# Side chains and their partners: a minibinder for a cytidine deaminase family protein

The target was a cytidine deaminase family protein from Ruminococcus.

Target sequence: MDKEWEKLYVEACRLQGEKKLSKYMKVGSVAAAILTTNGNIYSGVSLANSCAVGLCAERNAIGTMLTNGETEISRIIAVKDNGRIINPCGVCQECMCQLGAYSKNIKIMMSNHEVRTLSELINEWWGNQSDE

Starting sequence of the 80-residue minibinder: GDDYEEDFVRMMVNIMRKYKDDPDFKEYFTERMTEFVSRMKKKDPEKAKKLVEKMLEYLKDNDGKDDEEALKIFKKLLNN

This is the structural model for those sequences.
């Protein structure tokens, strides 16, 4: 991993730590960190909830990035307990695809510690239909 | 069970060694690891102690040219 990946990893590990907030909600079982194309870092923790209310750490971090007026992810990483790097789930991959055409180039740290682009994870994304 | 903890310790020690001559990264790393360890101490003080002790062990076992600053920081984390 280069310096920028290691910054993201350390930031995500800082935030990771499962806490039971109530009988309905756990917070922080996963944490994610994003490097934007402008060089800023945003992060977020997971919400694990009853009744399908939950929010992935990646989507929480994306929400924070968007709230701060930035829309372009350069790199994203997510970690669980003991600093284990995890792959983004399908919902998080879909969310990234919907950010815009640049999203195909988003770099993702995979659980095997290899970097892949979003386009390598999602073949035949439904939004790539030729109506554009 | 403990293989993931050992992998985590190795990764953190390797990151710290890689940037031992980069004071800005060392400050960045230290601030974040202090927060992480402090939170772990509140939840599971024995696990936090074991984790930091493993980090110190890895720092001491490599070539004898340990980062004295890093050792001092991790020793403080054990005592807080």
């Amino acid at each position: 991993m280069d310096k920028e990946w290691e910054k993201l990893y350390v930031e995500a590990c800082r935030l990771q730590g499962e806490k039971k907030l109530s009988k309905y909600m756990k917070v922080g079982s996963v944490a994610a960190a994003i490097l934007t194309t402008n060089g800023n870092i945003y992060s977020g923790v997971s919400l694990a909830n009853s009744c399908a209310v939950g929010l992935c750490a990646e989507r929480n971090a994306i929400g924070t990035m968007l709230t701060n007026g930035e829309t372009e992810i350069s790199r994203i990483i997510a970690v669980k307990d003991n600093g284990r790097i995890i792959n983004p789930c399908g919902v998080c991959q879909e969310c990234m695809c919907q950010l815009g055409a640049y999203s195909k180039n988003i770099k993702i740290m995979m659980s095997n510690h290899e970097v892949r682009t979003l386009s390598e994870l999602i073949n035949e994304w439904w939004g790539n239909q030729s109506d554009e | 069970g403990d293989d993931y903890e050992e992998d985590f310790v190795r990764m953190m020690v390797n990151i710290m060694r890689k940037y031992k001559d980069d004071p800005d990264f060392k400050e960045y790393f230290t601030e974040r690891m202090t927060e992480f360890v402090s939170r772990m101490k509140k939840k599971d003080p024995e696990k936090a102690k074991k984790l930091v002790e493993k980090m110190l062990e890895y720092l001491k076992d490599n070539d004898g040219k340990d980062d004295e600053e890093a050792l001092k920081i991790f020793k403080k984390l054990l005592n807080n």

All structures and binding effects described here were predicted rather than measured.

## The second helix and the binder's N-terminal end

The first mutant carried Phe36Met, in the binder's second helix, where phenylalanine had rested against the target's Arg14. The predicted consequence for complex formation was a gain. Met36 lay against the target's Cys13 instead, suggesting that a flexible hydrophobic chain fitted this spot better than a rigid ring. This mutant became the parent sequence, the base for further replacements.

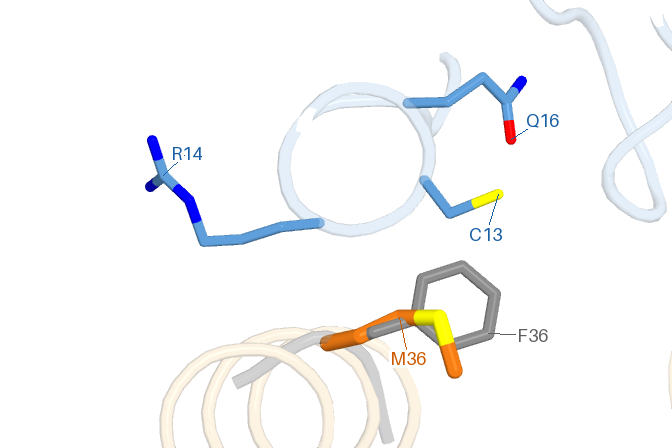
Phe36Met beside target residues Cys13, Arg14 and Gln16, with the old side chain in gray, the new one in orange and the target's residues in blue. Here and below, any dashes link polar atoms that lie close in one sampled model; the description keeps to bonds found in a majority of the models.

Asp7Arg reversed the charge of a first-helix residue with no lasting target contact. No effect on affinity was expected, and the parent sequence stayed. The arginine found no partner either, and the binder's Phe8 lost its contact with the target's Cys13 at no evident cost.

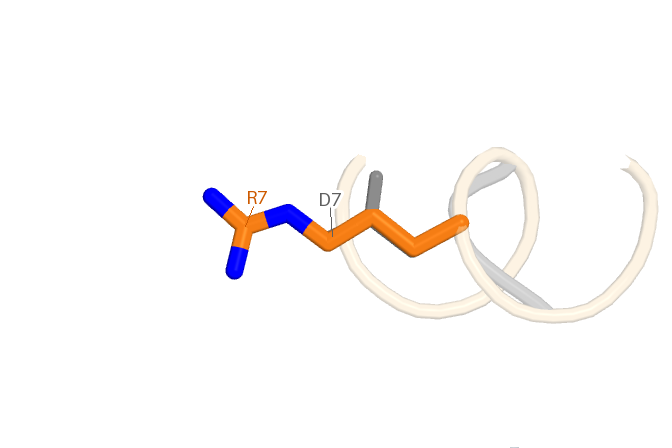
Asp7Arg, with no target residue near enough to draw.

Asp2Ser changed another binder residue outside the interface, at the start of the same helix. All told, this variant was predicted to bind no differently, and it was set aside. Serine also stayed clear of the target, which probably explains the indifference.

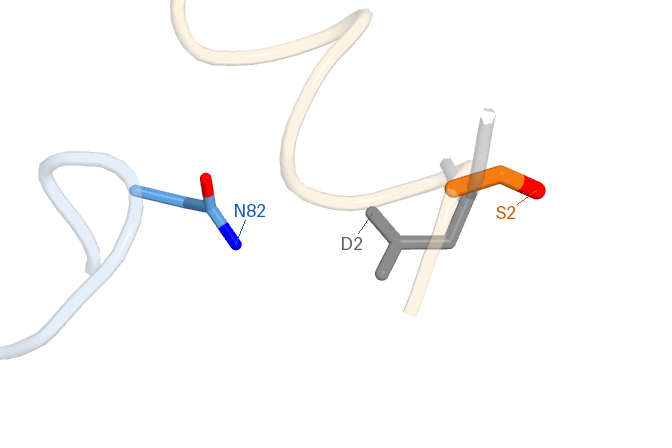
Asp2Ser, shown with the target's Asn82.

## Around the target's Cys13 and Arg14

Phe8Leu/Met11Arg/Pro45Leu altered two contact residues in the first helix. The binder's Phe8 had touched the target's Cys13, Asn82 and Gly83, and its Met11 the target's Tyr9, while Pro45 sat unengaged in its third helix. With these replacements, the predictions suggested, the binder might well bind less avidly, so they were dropped.

Leu8 reached only the target's Asn82, while Arg11 hydrogen-bonded to the target's Tyr9 and the backbone of Asn82 and Gly83. Among other shifts, the binder's Met12 lost the target's Tyr9. The new polar contacts may not have repaid the lost packing, though no single replacement could be blamed.

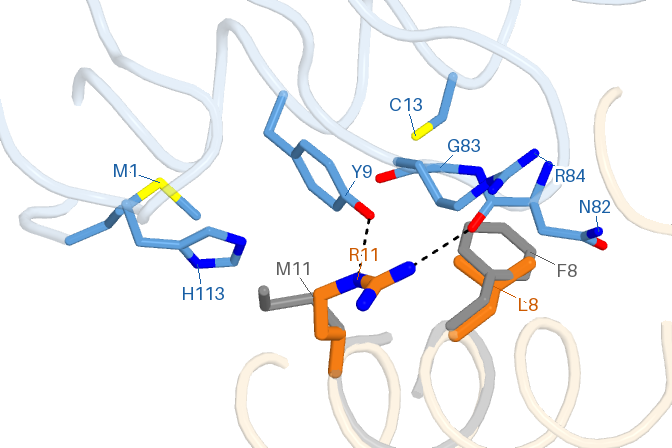
Phe8Leu and Met11Arg among target residues including Tyr9, Cys13, Asn82 and Gly83.

Arg32Ala shortened a second-helix side chain that had lain against the target's Val10 and Arg14 and formed a salt bridge with its Glu11, at the price of bringing a positive charge near Arg14. The modelled association was disfavored relative to the parent sequence. Ala32 touched only the target's Arg14, and the binder's Tyr28 shifted from target Lys7 to Glu11. The arginine's salt bridge and long aliphatic stem apparently outweighed any repulsion, and it was retained.

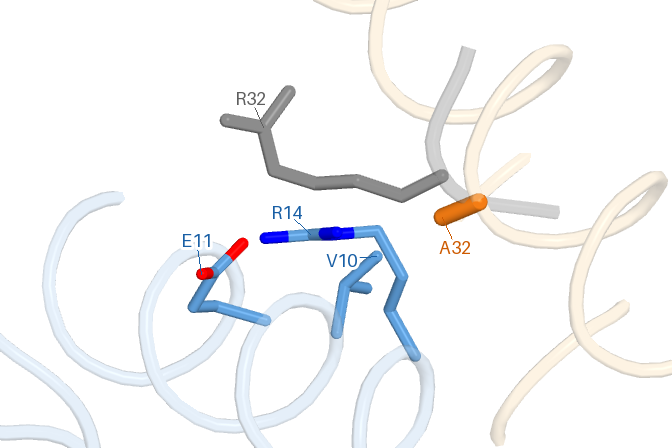
Arg32Ala with the target's Val10, Glu11 and Arg14.

Tyr4Phe/Arg32Leu/Lys43Arg changed that arginine along with both ends of the interface. The binder's Tyr4 had leaned on the target's Asn82 and Arg84, and its Lys43 had hydrogen-bonded to the backbone of target Glu18. The computed consequence for complex formation was a large loss, and the mutant was discarded. It could not be placed reliably on the target, so no contacts explain the result, although leucine cannot form a salt bridge.

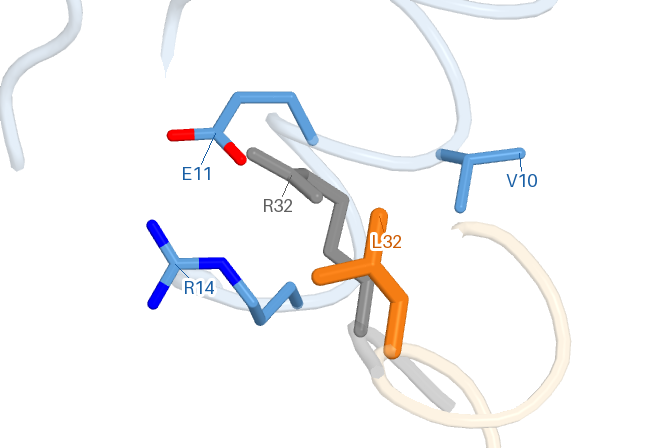
Arg32Leu with the target's Val10, Glu11 and Arg14.

Glu5Ser/Phe8His/Arg32His replaced a glutamate that grazed the target's Asn82, the ring beside its Cys13 and the arginine paired with its Glu11. The predicted effect on affinity was strongly detrimental, leaving the parent sequence in place.

Ser5 had no stable partner. His8 contacted the target's Asn82, Gly83 and Arg84 but not Cys13, while His32 still packed against target Val10 and Arg14 and made a hydrogen bond to Glu11. Histidine, more polar than phenylalanine and usually uncharged, may have been a poor substitute in either role.

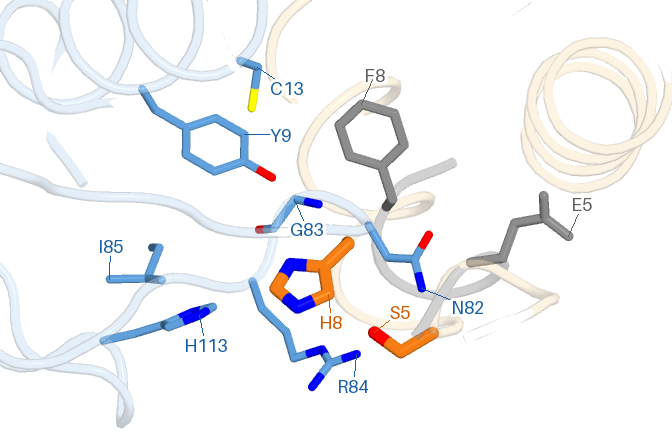
Phe8His and Glu5Ser near target residues including Cys13, Asn82, Gly83 and Arg84.

Asp7Arg/Glu35Asp/Met40Arg combined the earlier charge reversal with two second-helix replacements. Of the old residues, only Glu35 had engaged the target, through packing and a salt bridge with its Arg14. All told, this variant was predicted to bind more strongly, and it became the parent sequence, with Met36 retained.

Asp35 kept the salt bridge, Arg40 brushed the target's Cys13 and Gln16, and Arg7 remained unengaged. The binder's Met36 now also reached target Arg14, whereas its Arg39 lost hydrogen bonds to the target backbone and sat near Arg14's like charge. The fit around that target arginine may have improved, but these mixed changes do not clearly explain the gain or assign it to one replacement.

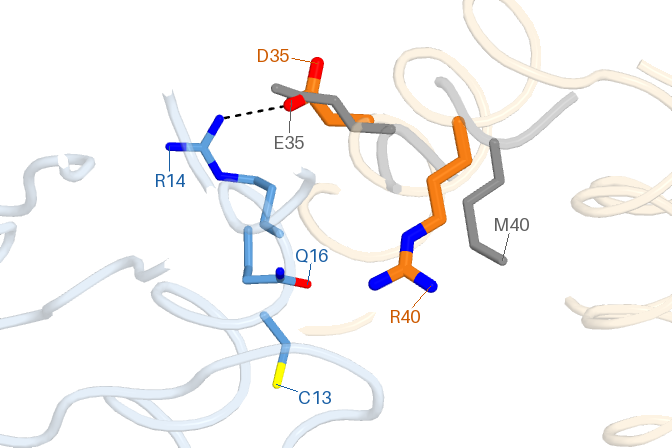
Glu35Asp and Met40Arg with the target's Cys13, Arg14 and Gln16.

## Along the target's N-terminal helix

Phe8Leu/Met11Arg/Tyr28Met revisited the ring beside the target's Cys13 and the methionine that now touched its Met1 and Tyr9. The binder's Tyr28, in the second helix, had covered target Lys7 and Val10 and hydrogen-bonded to the Lys7 backbone. With these replacements, the binder looked likely to bind less avidly in the predictions, and none was kept. On the target, Leu8 held only Asn82, Arg11 only Tyr9 and Met28 only Lys7. Thinner packing across both binder helices was a plausible cause.

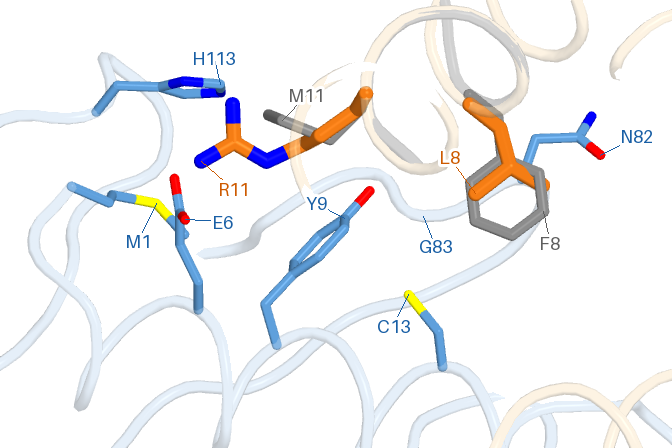
Phe8Leu and Met11Arg with target residues including Met1, Tyr9, Cys13 and Asn82.

Met11Arg then came alone, again replacing the methionine against the target's Met1 and Tyr9. The modelled association was on par with the parent sequence, which stayed unchanged. Arg11 gave up the target's Met1, kept Tyr9 and added a hydrogen bond to His113, apparently an even trade. This pointed to Phe8Leu, Tyr28Met or both as the source of the previous loss.

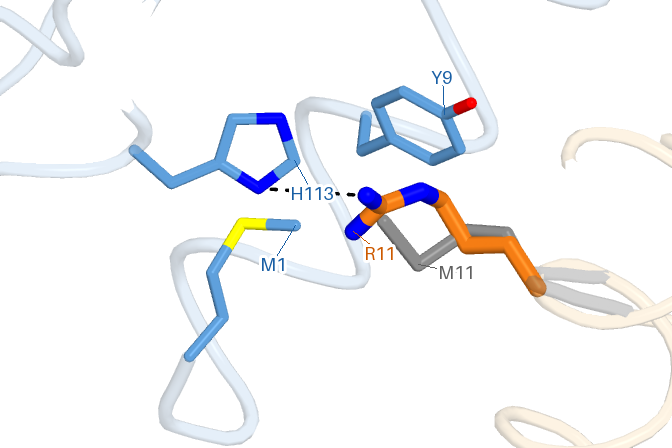
Met11Arg with the target's Met1, Tyr9 and His113.

Arg40Phe put a ring in place of the binder arginine that skimmed the target's Cys13 and Gln16. For complex formation, the predicted consequence was a loss, so arginine stayed. Phe40 made no persistent contact. A long polar side chain may suit this edge better than an exposed hydrophobic one, although such faint contacts offer only a partial explanation.

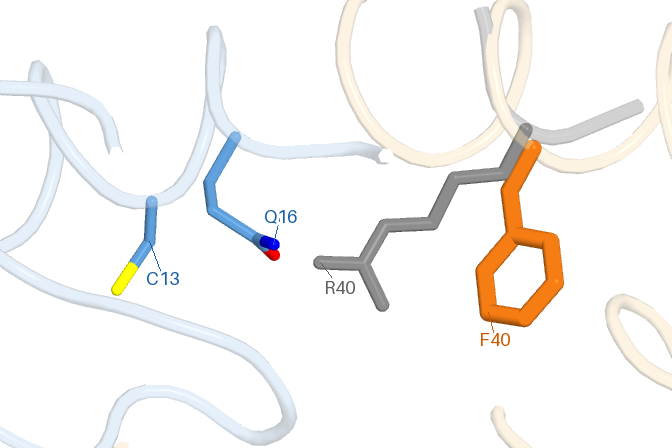
Arg40Phe with the target's Cys13 and Gln16.

Tyr28Thr removed the binder ring lying across the target's Lys7 and Val10. The expected effect on affinity was detrimental, and the replacement was dropped. Thr28 had no consistent contact with the target, probably because it was too short to supply either the packing or the hydrogen bond to the backbone. Threonine also tends to be a poor helix former.

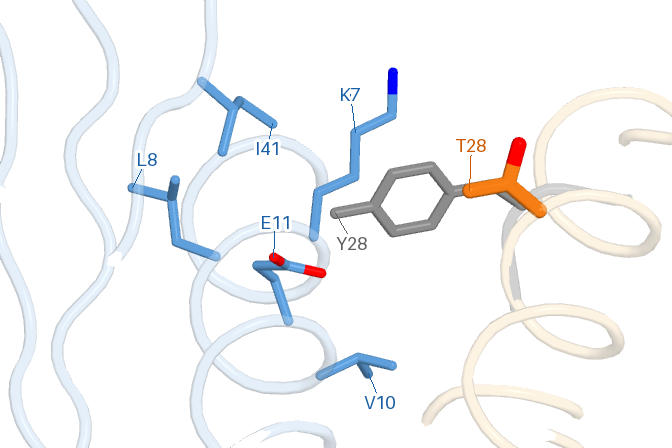
Tyr28Thr with target residues including Lys7, Val10 and Glu11.

## The rim of the interface and beyond

Tyr4Ser/Met11Arg/Asp24Glu replaced the tyrosine against the target's Asn82 and Arg84, the methionine against its Met1 and Tyr9, and an unengaged second-helix aspartate. Overall, the variant was computed to bind no differently and was not carried forward. Ser4 touched and hydrogen-bonded to target Asn82, Arg11 again met target Tyr9 and His113, and Glu24 stayed free. A large ring at binder position 4 seemed dispensable in this combination.

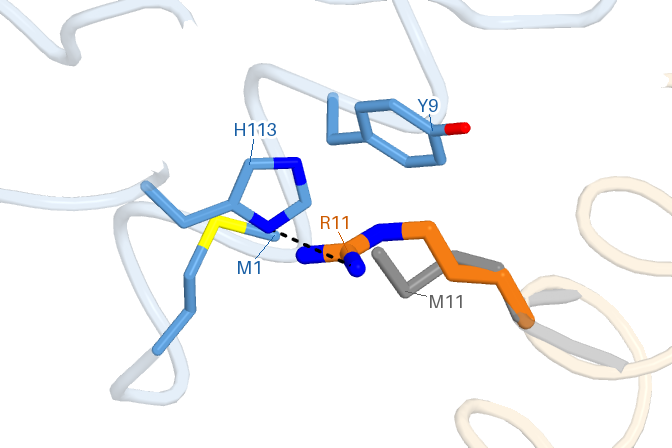
The Met11Arg replacement of this mutant, with the target's Met1, Tyr9 and His113.

Asp44Ser altered the loop after the binder's second helix, where aspartate had no regular target partner. With it, the binder was expected to bind much as before, and the parent sequence stood. Serine made no contact either, so the charge here probably mattered little.

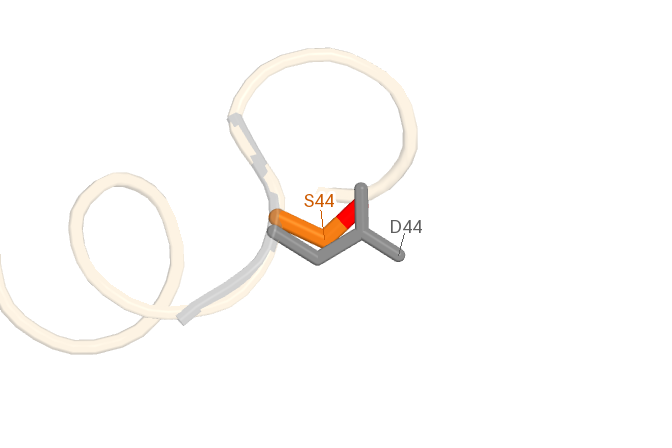
Asp44Ser, with no target residue close enough to show.

Lys49Arg exchanged positive side chains at a third-helix position away from the interface. Predicted association was level with the parent sequence, so lysine remained. Arg49 did not engage the target, as might be expected of a conservative change on this helix.

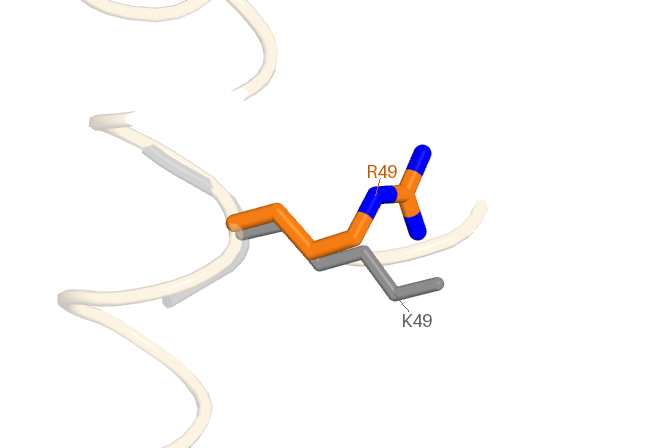
Lys49Arg, with no target residue within drawing range.

## The contact faces of the first two helices

Lys18His/Tyr28Ser/Phe29Val involved both contact helices. The binder's Lys18 had formed a salt bridge with target Glu6 and a hydrogen bond to the backbone of target Met1. Its Tyr28 and Phe29 had both covered the target's Val10, with the tyrosine also on Lys7. The predicted consequence for complex formation was a large loss, and the mutant was abandoned. No dependable bound arrangement emerged. Removing a charge pair and two rings together may have stripped away too much, but their shares could not be separated.

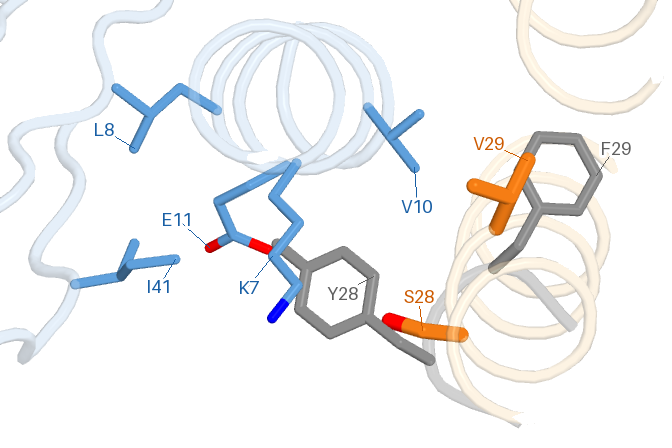
Tyr28Ser and Phe29Val laid onto the earlier design's pose, with target residues including Lys7, Val10 and Glu11.

Asp35Asn/Arg39Gln/Lys43Leu neutralized three charges on the binder's second helix. Asp35 had paired with the target's Arg14, Arg39 had sat near that same residue, and Lys43 had bonded to the backbone of target Glu18. The computed effect on affinity was detrimental, and the parent sequence was kept.

Asn35 still touched target Arg14, but with a hydrogen bond in place of the salt bridge, while Gln39 and Leu43 were out of contact. Any relief from repulsion apparently failed to offset the lost polar interactions.

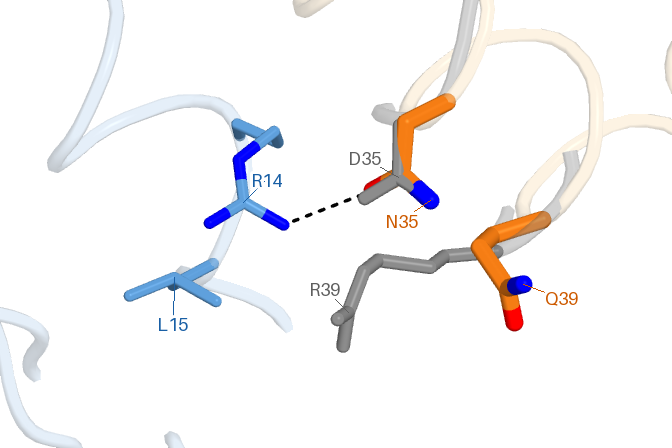
Asp35Asn and Arg39Gln with the target's Arg14 and Leu15.

Glu5Ile/Phe8Ser/Arg40Phe replaced the ring against the target's Cys13, Asn82 and Gly83, along with the glutamate grazing its Asn82 and the arginine grazing its Cys13 and Gln16. All told, the variant was predicted to bind far more weakly, and it was rejected. Ile5 only brushed target Asn82, Ser8 offered a hydrogen bond to that residue's backbone but no packing, and Phe40 had no partner. Arg40Phe had already been unfavorable alone, and losing hydrophobic bulk at position 8 plausibly deepened the loss.

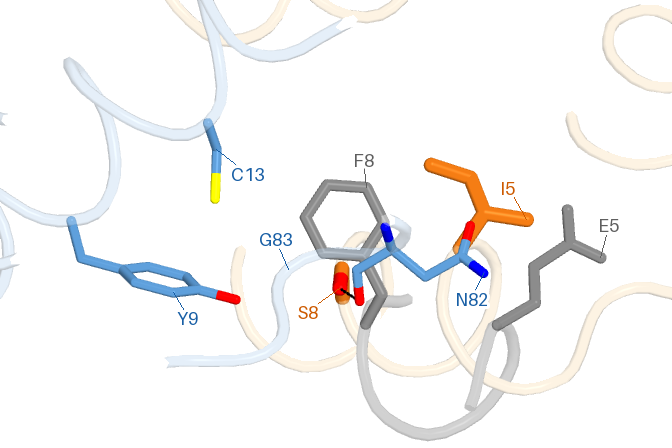
Phe8Ser and Glu5Ile with the target's Tyr9, Cys13, Asn82 and Gly83.

Phe8Ile exchanged that same ring, against the target's Cys13, Asn82 and Gly83, for a branched aliphatic side chain. With it, the predictions indicated, the binder might well bind just as before, and phenylalanine was retained.

Ile8 preserved packing against target Cys13 and Gly83. Backbone hydrogen bonds linked binder residues 6 to 8 with target Asn82, while the binder's Tyr4 lost its contacts. An aromatic ring therefore seemed unnecessary if a hydrophobic side chain still filled this site, as leucine had not in its combinations.

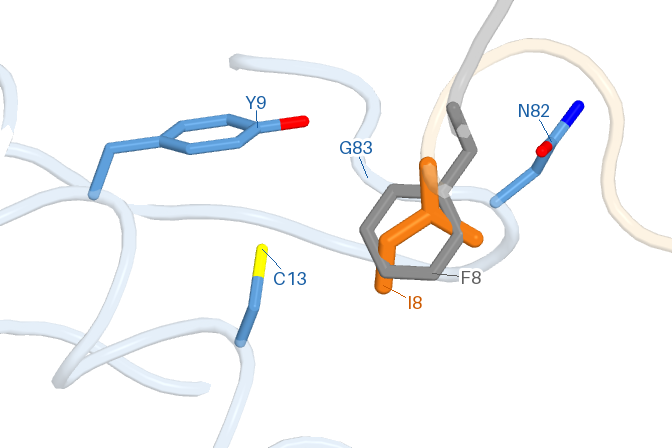
Phe8Ile with the target's Tyr9, Cys13, Asn82 and Gly83.

## The whole interface

The best design carried Asp7Arg/Glu35Asp/Phe36Met/Met40Arg. It was predicted to bind better than the starting design, with a confidently modelled interface.

Final sequence: GDDYEERFVRMMVNIMRKYKDDPDFKEYFTERMTDMVSRRKKKDPEKAKKLVEKMLEYLKDNDGKDDEEALKIFKKLLNN

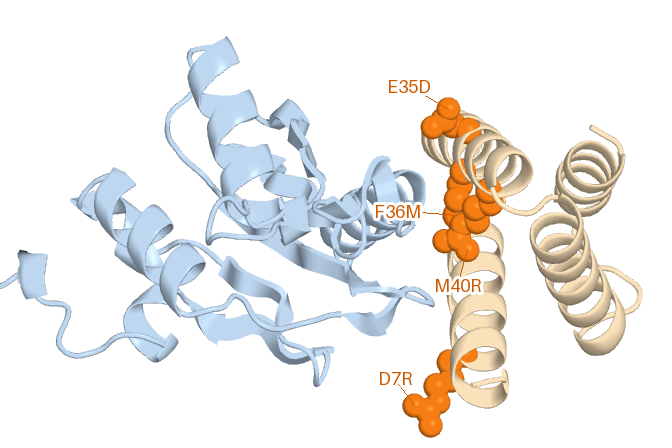
The final complex, with the target in pale blue, the binder in pale orange and the side chains that differ from the start as orange spheres.

The predictions favored a binder that laid hydrophobic side chains from two helices along the target's Tyr9, Val10 and Cys13. On the binder, that meant phenylalanine or isoleucine at position 8, tyrosine at 28 and methionine rather than phenylalanine at 36. Its Met12, Ile15 and Phe29 completed this surface, though none was changed alone.

Around that core, the predictions favored complementary charges: arginine at binder position 32 for the target's Glu11, and an acidic residue at 35 for its Arg14, the latter supported only by combined replacements. Arginine was preferred to phenylalanine at 40. The modelled complex also paired the binder's Lys18 and Tyr19 with target Glu6, its Asp22 and Phe25 with target Lys3, and its Lys43 with the backbone of target Glu18, although their separate contributions remained unknown.

Binder positions 2, 7, 11, 44 and 49 tolerated the single replacements tried, without predicted benefit. What the predictions disfavored was shrinking the binder's Tyr28 or Arg32, along with combinations that made position 8 polar or removed salt bridges, even when new hydrogen bonds appeared in exchange.